Designing an antibody against a Clostridia UPF0033 protein

A methionine, set in a loop between two nearby cysteines, was the landmark of this site on a UPF0033 domain-containing protein from a Clostridia bacterium. Much of the surrounding surface was acidic.

The target sequence: MREIDVCGMSCPEPVIRTQQELKNITPGEKLRVLVDSDTARENITRLVTSKNLKMEVTKKEDYYALEIEA

The starting antibody Fv: VH: EVKLVESEGGLVQPGSSMKFSCTASGFTIIRKFMAWVRQVPGKGLEWVANIVGPRGYIDYLDSLKSRFIISRDNAKNILYLQMSSLKSEDTATYYCARFNRITGKIYWGQGTTLTVSS VL: DIVMTQSQKFMSTSVGDRVSVTCKASQNVGNYLAWYQQKPGQSPKALIYSASNRQSGVPDRFTGSGSGTDFTLTINNVQSEDLAYFCQQIYDPIPTFGGGTKLEIK

A model of the two together, with the target as the first chain:
Amino acid sequence: MREIDVCGMSCPEPVIRTQQELKNITPGEKLRVLVDSDTARENITRLVTSKNLKMEVTKKEDYYALEIEA
Amino acid sequence: EVKLVESEGGLVQPGSSMKFSCTASGFTIIRKFMAWVRQVPGKGLEWVANIVGPRGYIDYLDSLKSRFIISRDNAKNILYLQMSSLKSEDTATYYCARFNRITGKIYWGQGTTLTVSS
Amino acid sequence: DIVMTQSQKFMSTSVGDRVSVTCKASQNVGNYLAWYQQKPGQSPKALIYSASNRQSGVPDRFTGSGSGTDFTLTINNVQSEDLAYFCQQIYDPIPTFGGGTKLEIK
């Protein structure tokens, strides 16, 4: 499973990095994205929804883990 | 228990440099949102700089970017603030902080005072 | 940097009053706004996150409202303590503070 950590980044960078990584994975492969804000989570959720992809959110102590299936 | 302990403050002249350290215990700083925040006595809080996550993404308050450097030693669990070309307006209590950007919760150190005076 | 403005630095009030502390952001921050209370000699304590959500243990006499650029902390039944209130945007990676509003109790 590929993982990218975009914690601490300004918008729109978390979405841009997520979109770039989604282009590099094959159908059925998962991407994990670590975010430290509700802003980044909501923006990535909009991206994932617009692409009709599945996403699961796991809340950790100080960040979210977003698992996206391509 | 989350604990943050800043190094001793001081009195310095304008134009001087100073470096603060902050020793963290009860957690490891590498995956956290770590910051320096300052407060002028009787006045507001000012976010100075932060270093975030394993990749160490750094941001500064624009007005301080040319003079202040945040860094960390992840192996020693220490956060640093290097301050140069100090001015009287840099006189403040400086706090080491761990920030939860989702909830806005801040774990504060005890604070350390810098006085910049001729 | 996003500038947070609390235009009133001091507000005179009395125990039992209702006061409103305002905060304006220099750009739209959605609802990503927190409020803090600071007692003299202590570090700030979180009151409100996401503009309107009270932190655990915070009394319901504290109410946060607003979104976008204009935010209000309403304090009902003001207590006799000499307290300061700060807003902070948590939208940007540099989560800047407002300058603070100090209640002066008569």
């Amino acid at each position: 499973m590929r993982e990218i950590d975009v914690c601490g980044m300004s918008c729109p960078e978390p979405v841009i990095r997520t979109q770039q990584e989604l282009k590099n994975i094959t159908p059925g492969e998962k991407l994990r994205v670590l975010v430290d804000s509700d802003t980044a989570r909501e923006n990535i959720t909009r991206l994932v929804t617009s692409k009709n992809l599945k996403m699961e959110v796991t809340k950790k102590e100080d960040y979210y883990a977003l698992e996206i299936e391509a | 228990e989350v604990k943050l302990v800043e190094s001793e403050g001081g009195l310095v002249q304008p134009g001087s440099s100073m470096k603060f350290s902050c020793t963290a215990s009860g957690f490891t700083i590498i995956r956290k949102f770590m910051a320096w925040v300052r407060q002028v006595p009787g006045k507001g809080l000012e976010w100075v700089a932060n270093i975030v996550g394993p990749r160490g993404y750094i941001d500064y308050l624009d007005s301080l970017k040319s003079r202040f450097i945040i860094s960390r030693d992840n192996a020693k669990n220490i956060l640093y603030l290097q301050m140069s070309s100090l001015k009287s307006e840099d006189t403040a209590t400086y706090y080491c902080a761990r920030f939860n950007r989702i909830t806005g919760k801040i774990y504060w150190g005890q604070g350390t005072t810098l006085t910049v005076s001729s | 940097d996003i500038v947070m403005t609390q235009s009133q630095k001091f507000m005179s009030t009395s125990v039992g009053d209702r006061v409103s502390v305002t905060c304006k952001a220099s750009q739209n921050v959605g609802n990503y706004l927190a409020w803090y209370q600071q007692k003299p000699g202590q570090s700030p304590k979180a009151l409100i996150y996401s503009a309107s959500n009270r932190q655990s243990g915070v009394p319901d006499r504290f109410t946060g409202s607003g979104s976008g650029t204009d935010f209000t902390l309403t304090i009902n039944n003001v207590q006799s303590e000499d307290l300061a209130y700060f807003c902070q945007q948590i939208y940007d990676p540099i989560p800047t503070f407002g300058g603070g509003t100090k209640l002066e109790i008569k």

All structures and binding effects described here were computed predictions, and none was measured. Antibody residues carry HC or LC for the heavy or light chain, numbered sequentially along each, and residues without a chain label belong to the target.

At the start, HC V52 and HC Y57 in CDR-H2 and LC P93 in CDR-L3 lay against the methionine loop, from C7 to S10. HC K32 and HC R98 formed salt bridges with E61 and D62. In CDR-H3, HC N100 hydrogen-bonded to the E61 backbone, HC R101 paired with D36, and HC I102 reached Y63 and Y64. LC Y32 and LC Y91 met the helix carrying D38 and T39. A script then mutated the best design so far, the incumbent, and each new design was compared with it.

The first design, HC Y57->F/HC F99->Y, ranked about level, so the starting antibody remained the incumbent. The HC 57 ring rested on M9 with or without its hydroxyl, and either ring at HC 99 only grazed D62. Neither hydroxyl seemed to matter much.

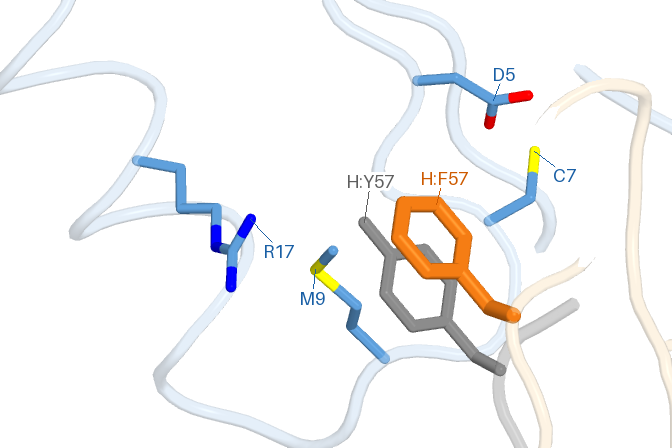
HC Y57->F near target D5, C7, M9 and R17, with the old side chain gray, the new one orange and target residues blue. Each close-up shows one of several predicted models, with close polar atoms joined by dashes; only those that persist from model to model count as bonds in the text.

HC P54->L/LC D92->N came out ahead in the prediction and became the incumbent. In CDR-H2, the proline had hardly reached D5, whereas the leucine made a backbone hydrogen bond to it. Proline has no amide hydrogen to donate, so replacing it plausibly suited this carboxylate. The CDR-L3 asparagine made no lasting contact, but removing a negative charge near an acidic target may also have helped.

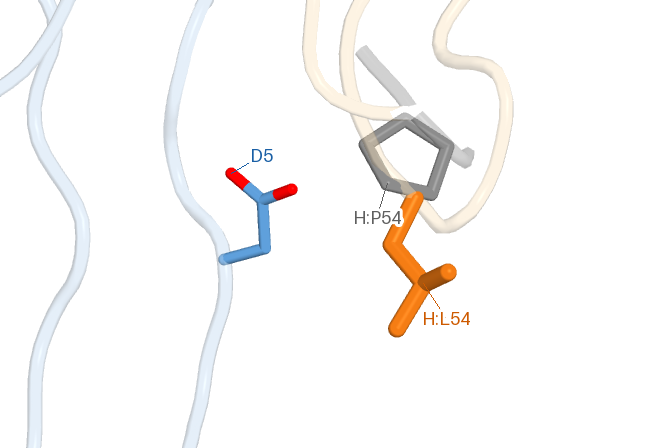
HC P54->L beside target D5.

Next came HC V52->I/LC Y32->Q, which ranked lower and was dropped. Isoleucine covered C7 and G8 as valine had. In CDR-L1, the tyrosine had leaned on D38 and hydrogen-bonded to T39, while glutamine found no regular partner. The cost could have come from that exchange or from extra bulk against the methionine loop.

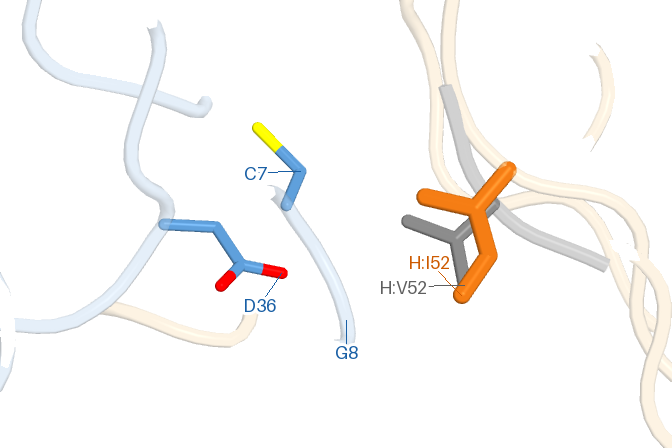
HC V52->I with target C7, G8 and D36.

With HC N100->Q/HC I102->E, the design fell far behind in the prediction. The asparagine had hydrogen-bonded to D62 and the E61 backbone, and the isoleucine had nestled against Y63 and Y64. The mutant could not be placed reliably on the target. Conceivably the longer amide overshot its partners, or glutamate was unwelcome among tyrosines and acids.

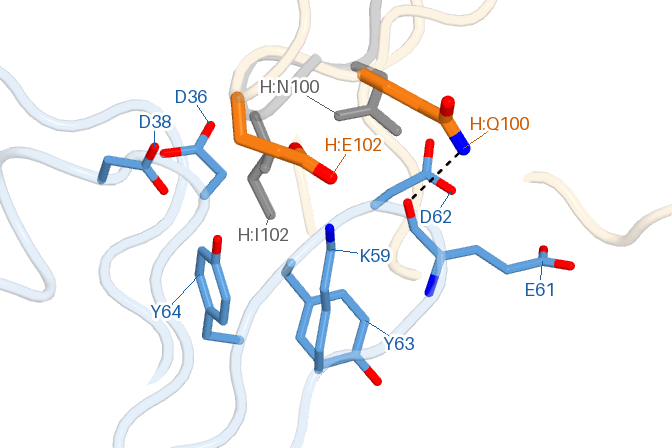
HC N100->Q/HC I102->E amid target D36, E61, D62, Y63 and Y64.

HC G53->E/HC L54->Y ranked lower than the incumbent. Tyrosine lay against D5 in place of leucine's backbone hydrogen bond, and glutamate found no stable contact where glycine had skimmed D5. A new salt bridge from HC R31 to D5 evidently did not compensate, perhaps because the design also brought an acid into that neighborhood.

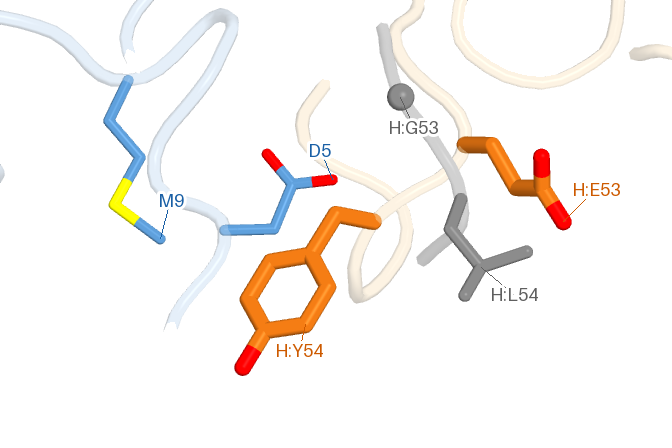
HC G53->E/HC L54->Y near target D5 and M9, with the old binder laid onto the new pose.

The pair HC I102->W/LC Y32->P ranked far lower, and its binding geometry was too uncertain to read. It replaced both the isoleucine on Y63 and Y64 and the tyrosine on D38 and T39. Tryptophan may have been too large for its space, or proline may have distorted CDR-L1.

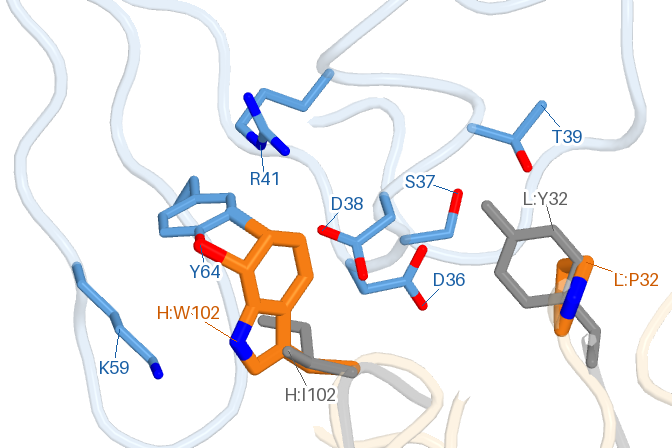
HC I102->W/LC Y32->P with target D36, S37, D38, T39 and Y64.

HC N100->Y/HC I102->V came out far behind in the prediction, without a trustworthy model of the complex. A bulky ring replaced the small amide at E61 and D62, while the side chain facing Y63 and Y64 lost a carbon. Every design altering HC I102 had now fared badly, suggesting a closely fitted stretch of CDR-H3, though each had carried another mutation too.

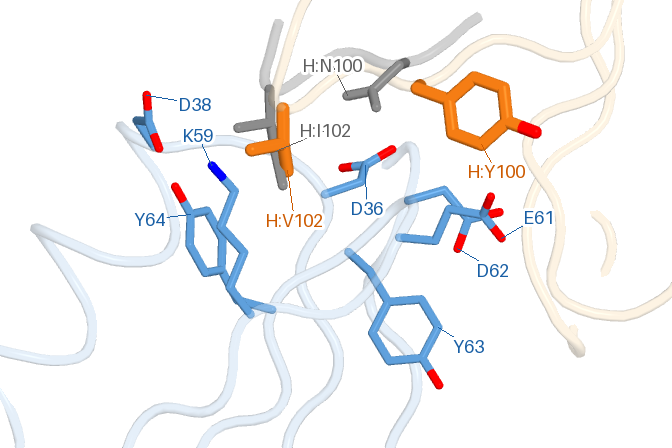
HC N100->Y/HC I102->V among target K59, E61, D62, Y63 and Y64.

For HC F99->H/LC P93->S, the ranking was essentially unchanged, and the incumbent stayed. Histidine, like phenylalanine, merely brushed D62. Serine traded proline's packing across G8, M9 and S10 for hydrogen bonds, to the G8 backbone and from its own backbone to S10, while LC Y91 engaged T39. Polar contacts apparently substituted for nonpolar ones at no net gain.

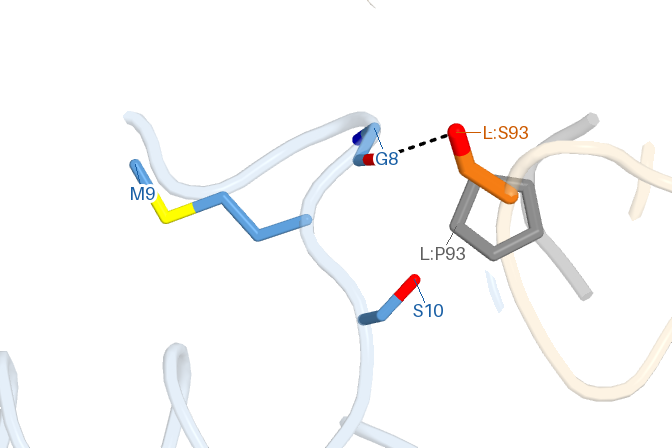
LC P93->S against target G8, M9 and S10.

The design carrying HC R31->I/LC Y32->W ranked lower. Tryptophan preserved the tyrosine's contacts and added packing on T39. In CDR-H1, isoleucine touched Y63 but gave up arginine's salt bridge to E3, and HC N100 lost its hydrogen bond to D62. Those polar losses offered the likelier explanation, although the larger ring could not be cleared.

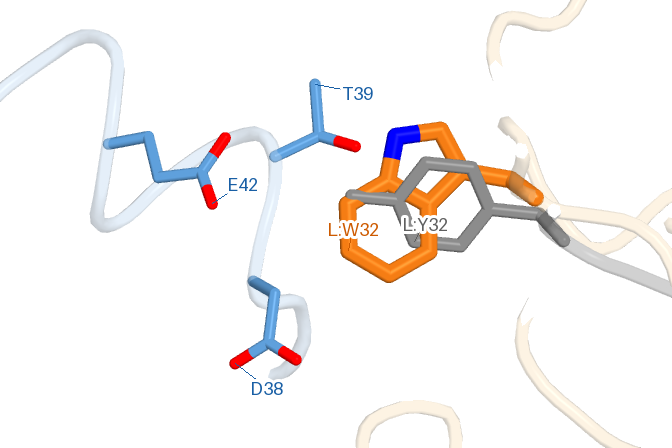
LC Y32->W near target D38, T39 and E42.

HC F33->E/LC Y32->I landed far behind the incumbent in the prediction. The CDR-H1 phenylalanine had sat at the fringe of G8 and D36, and glutamate put a negative charge close to that aspartate. Isoleucine kept only a glancing touch on T39, without tyrosine's hydrogen bond or its contact with D38. Charge repulsion was a natural suspect, but this design alone could not separate the effects.

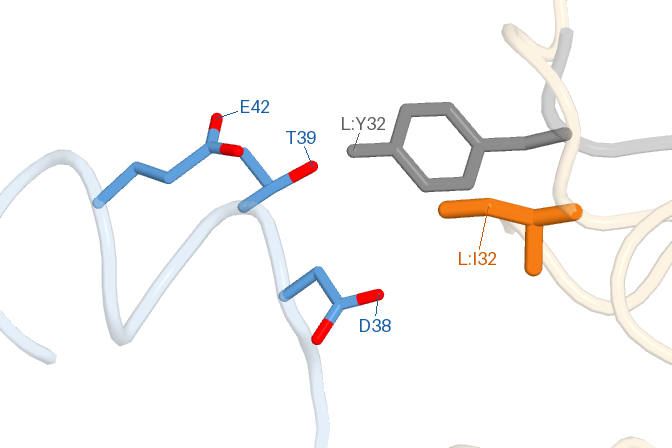
LC Y32->I with target D38, T39 and E42.

HC F99->Y/HC R101->V ranked far lower and yielded no dependable placement on the target. The tyrosine, at a position with little target contact, had been tolerated in the first design. Suspicion therefore fell on valine, which was short, uncharged and unable to replace arginine's salt bridge to D36.

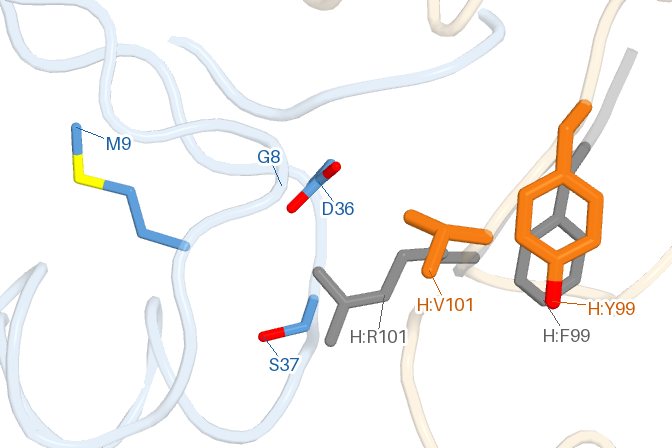
HC F99->Y/HC R101->V near target G8, M9, D36 and S37.

Then HC R55->G/LC I94->P ranked higher, and both mutations were carried forward. Glycine surrendered arginine's hydrogen bond to the D5 backbone and scarcely met the target. However, HC L54 now settled against D5, and HC R101 reached S37 and hydrogen-bonded to the M9 backbone, although LC P93 slipped off S10. Neither residue at LC 94 made a persistent contact. The benefit may have lain in loop shape, with glycine freeing the CDR-H2 turn or proline stiffening CDR-L3.

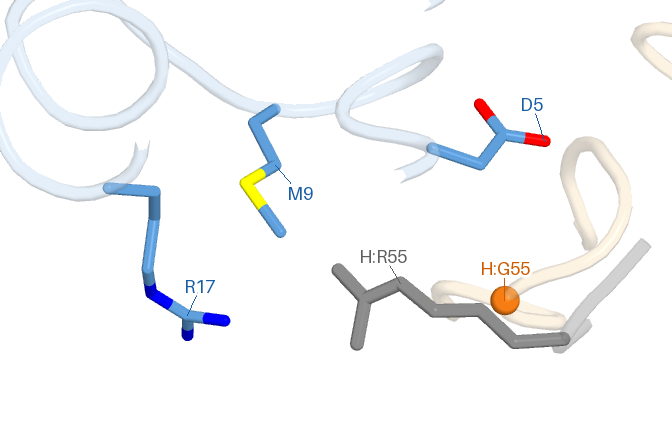
HC R55->G with target D5, M9 and R17.

Against this new incumbent, HC R101->Y/LC Y91->F came out behind in the prediction. Tyrosine at HC 101 still touched S37 but lost the D36 salt bridge and the hydrogen bond to M9. Phenylalanine at LC 91 engaged T39 more closely than its predecessor, through packing and a backbone hydrogen bond, while LC Y32 lost its own bond to T39. As with valine, the missing arginine seemed the main liability.

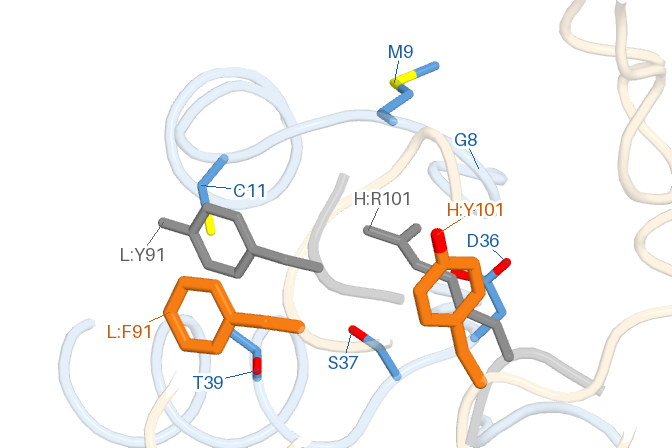
HC R101->Y/LC Y91->F among target M9, C11, D36, S37 and T39.

LC Y32->I/LC N53->S ranked higher and took over as the incumbent. Isoleucine gave up tyrosine's packing and hydrogen bond at T39, and LC 53 in CDR-L2 had no sustained contact before or after, so the local contacts did not explain the gain. Elsewhere, HC R31 hydrogen-bonded to Y63, HC F33 met G8 and the HC G55 backbone bonded to D5, while some packing on D5, D36 and S37 disappeared. The tyrosine was evidently replaceable, which pointed to HC F33->E as the trouble in the earlier design containing this isoleucine.

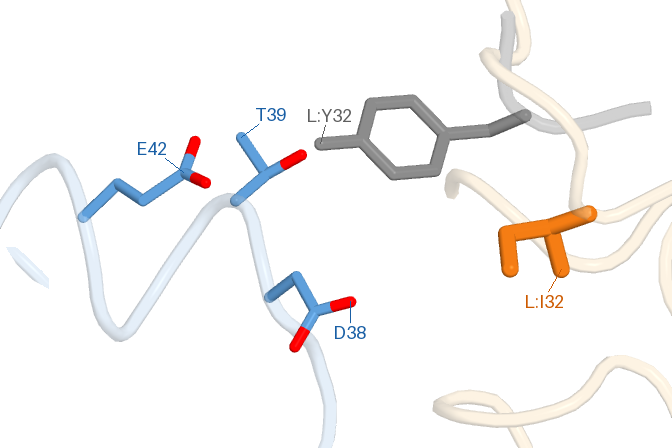
LC Y32->I alongside target D38, T39 and E42.

HC Y57->F/HC F99->N ranked lower and was set aside. The contacts offered no reason, since HC 57 still covered G8 and M9 and HC 99 still only grazed D62. Earlier designs had tolerated phenylalanine at HC 57 and tyrosine or histidine at HC 99, so a ring at HC 99 may have supported CDR-H3 from within.

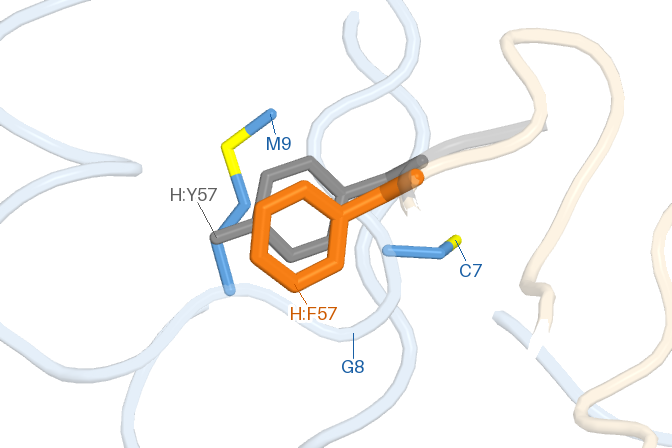
HC Y57->F beside target C7, G8 and M9.

The best design overall therefore carried HC P54->L/HC R55->G/LC Y32->I/LC N53->S/LC D92->N/LC I94->P. It ranked far higher than the start, and its interface was predicted with confidence.

Its sequence: VH: EVKLVESEGGLVQPGSSMKFSCTASGFTIIRKFMAWVRQVPGKGLEWVANIVGLGGYIDYLDSLKSRFIISRDNAKNILYLQMSSLKSEDTATYYCARFNRITGKIYWGQGTTLTVSS VL: DIVMTQSQKFMSTSVGDRVSVTCKASQNVGNILAWYQQKPGQSPKALIYSASSRQSGVPDRFTGSGSGTDFTLTINNVQSEDLAYFCQQIYNPPPTFGGGTKLEIK

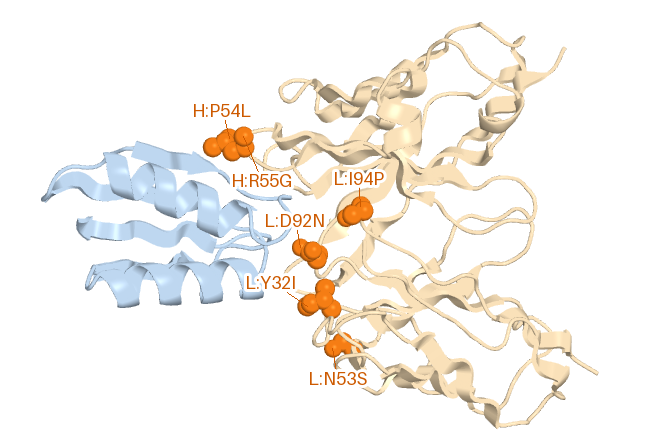
The whole final complex, with the target pale blue, the binder pale orange and side chains that differ from the start as orange spheres.

So what did this target want? Above all, the predictions favored a CDR-H3 matched to its acids and tyrosines: positive charge at HC R98 for E61 and D62 and at HC R101 for D36, a short amide at HC N100, and a medium-sized hydrophobic side chain at HC I102 against Y63 and Y64. In CDR-H1, HC R31 and HC K32 added contacts to Y63 and D62.

Along the methionine loop, they favored packing from compact HC V52 and the rings of HC F33, HC Y57 and LC P93, with serine tolerated at the last. Neutral LC N92 hydrogen-bonded to the C11 backbone, and LC Y91 to T39. Target D5 was best met by the backbone of HC L54 and HC G55, and HC 99 appeared to need an aromatic ring.

The predictions argued against acidic side chains near D5, D36 or Y63 and Y64, against removing HC R101, and against resizing HC N100 or HC I102. Because the mutations came in pairs, each of these single-position preferences remained an inference.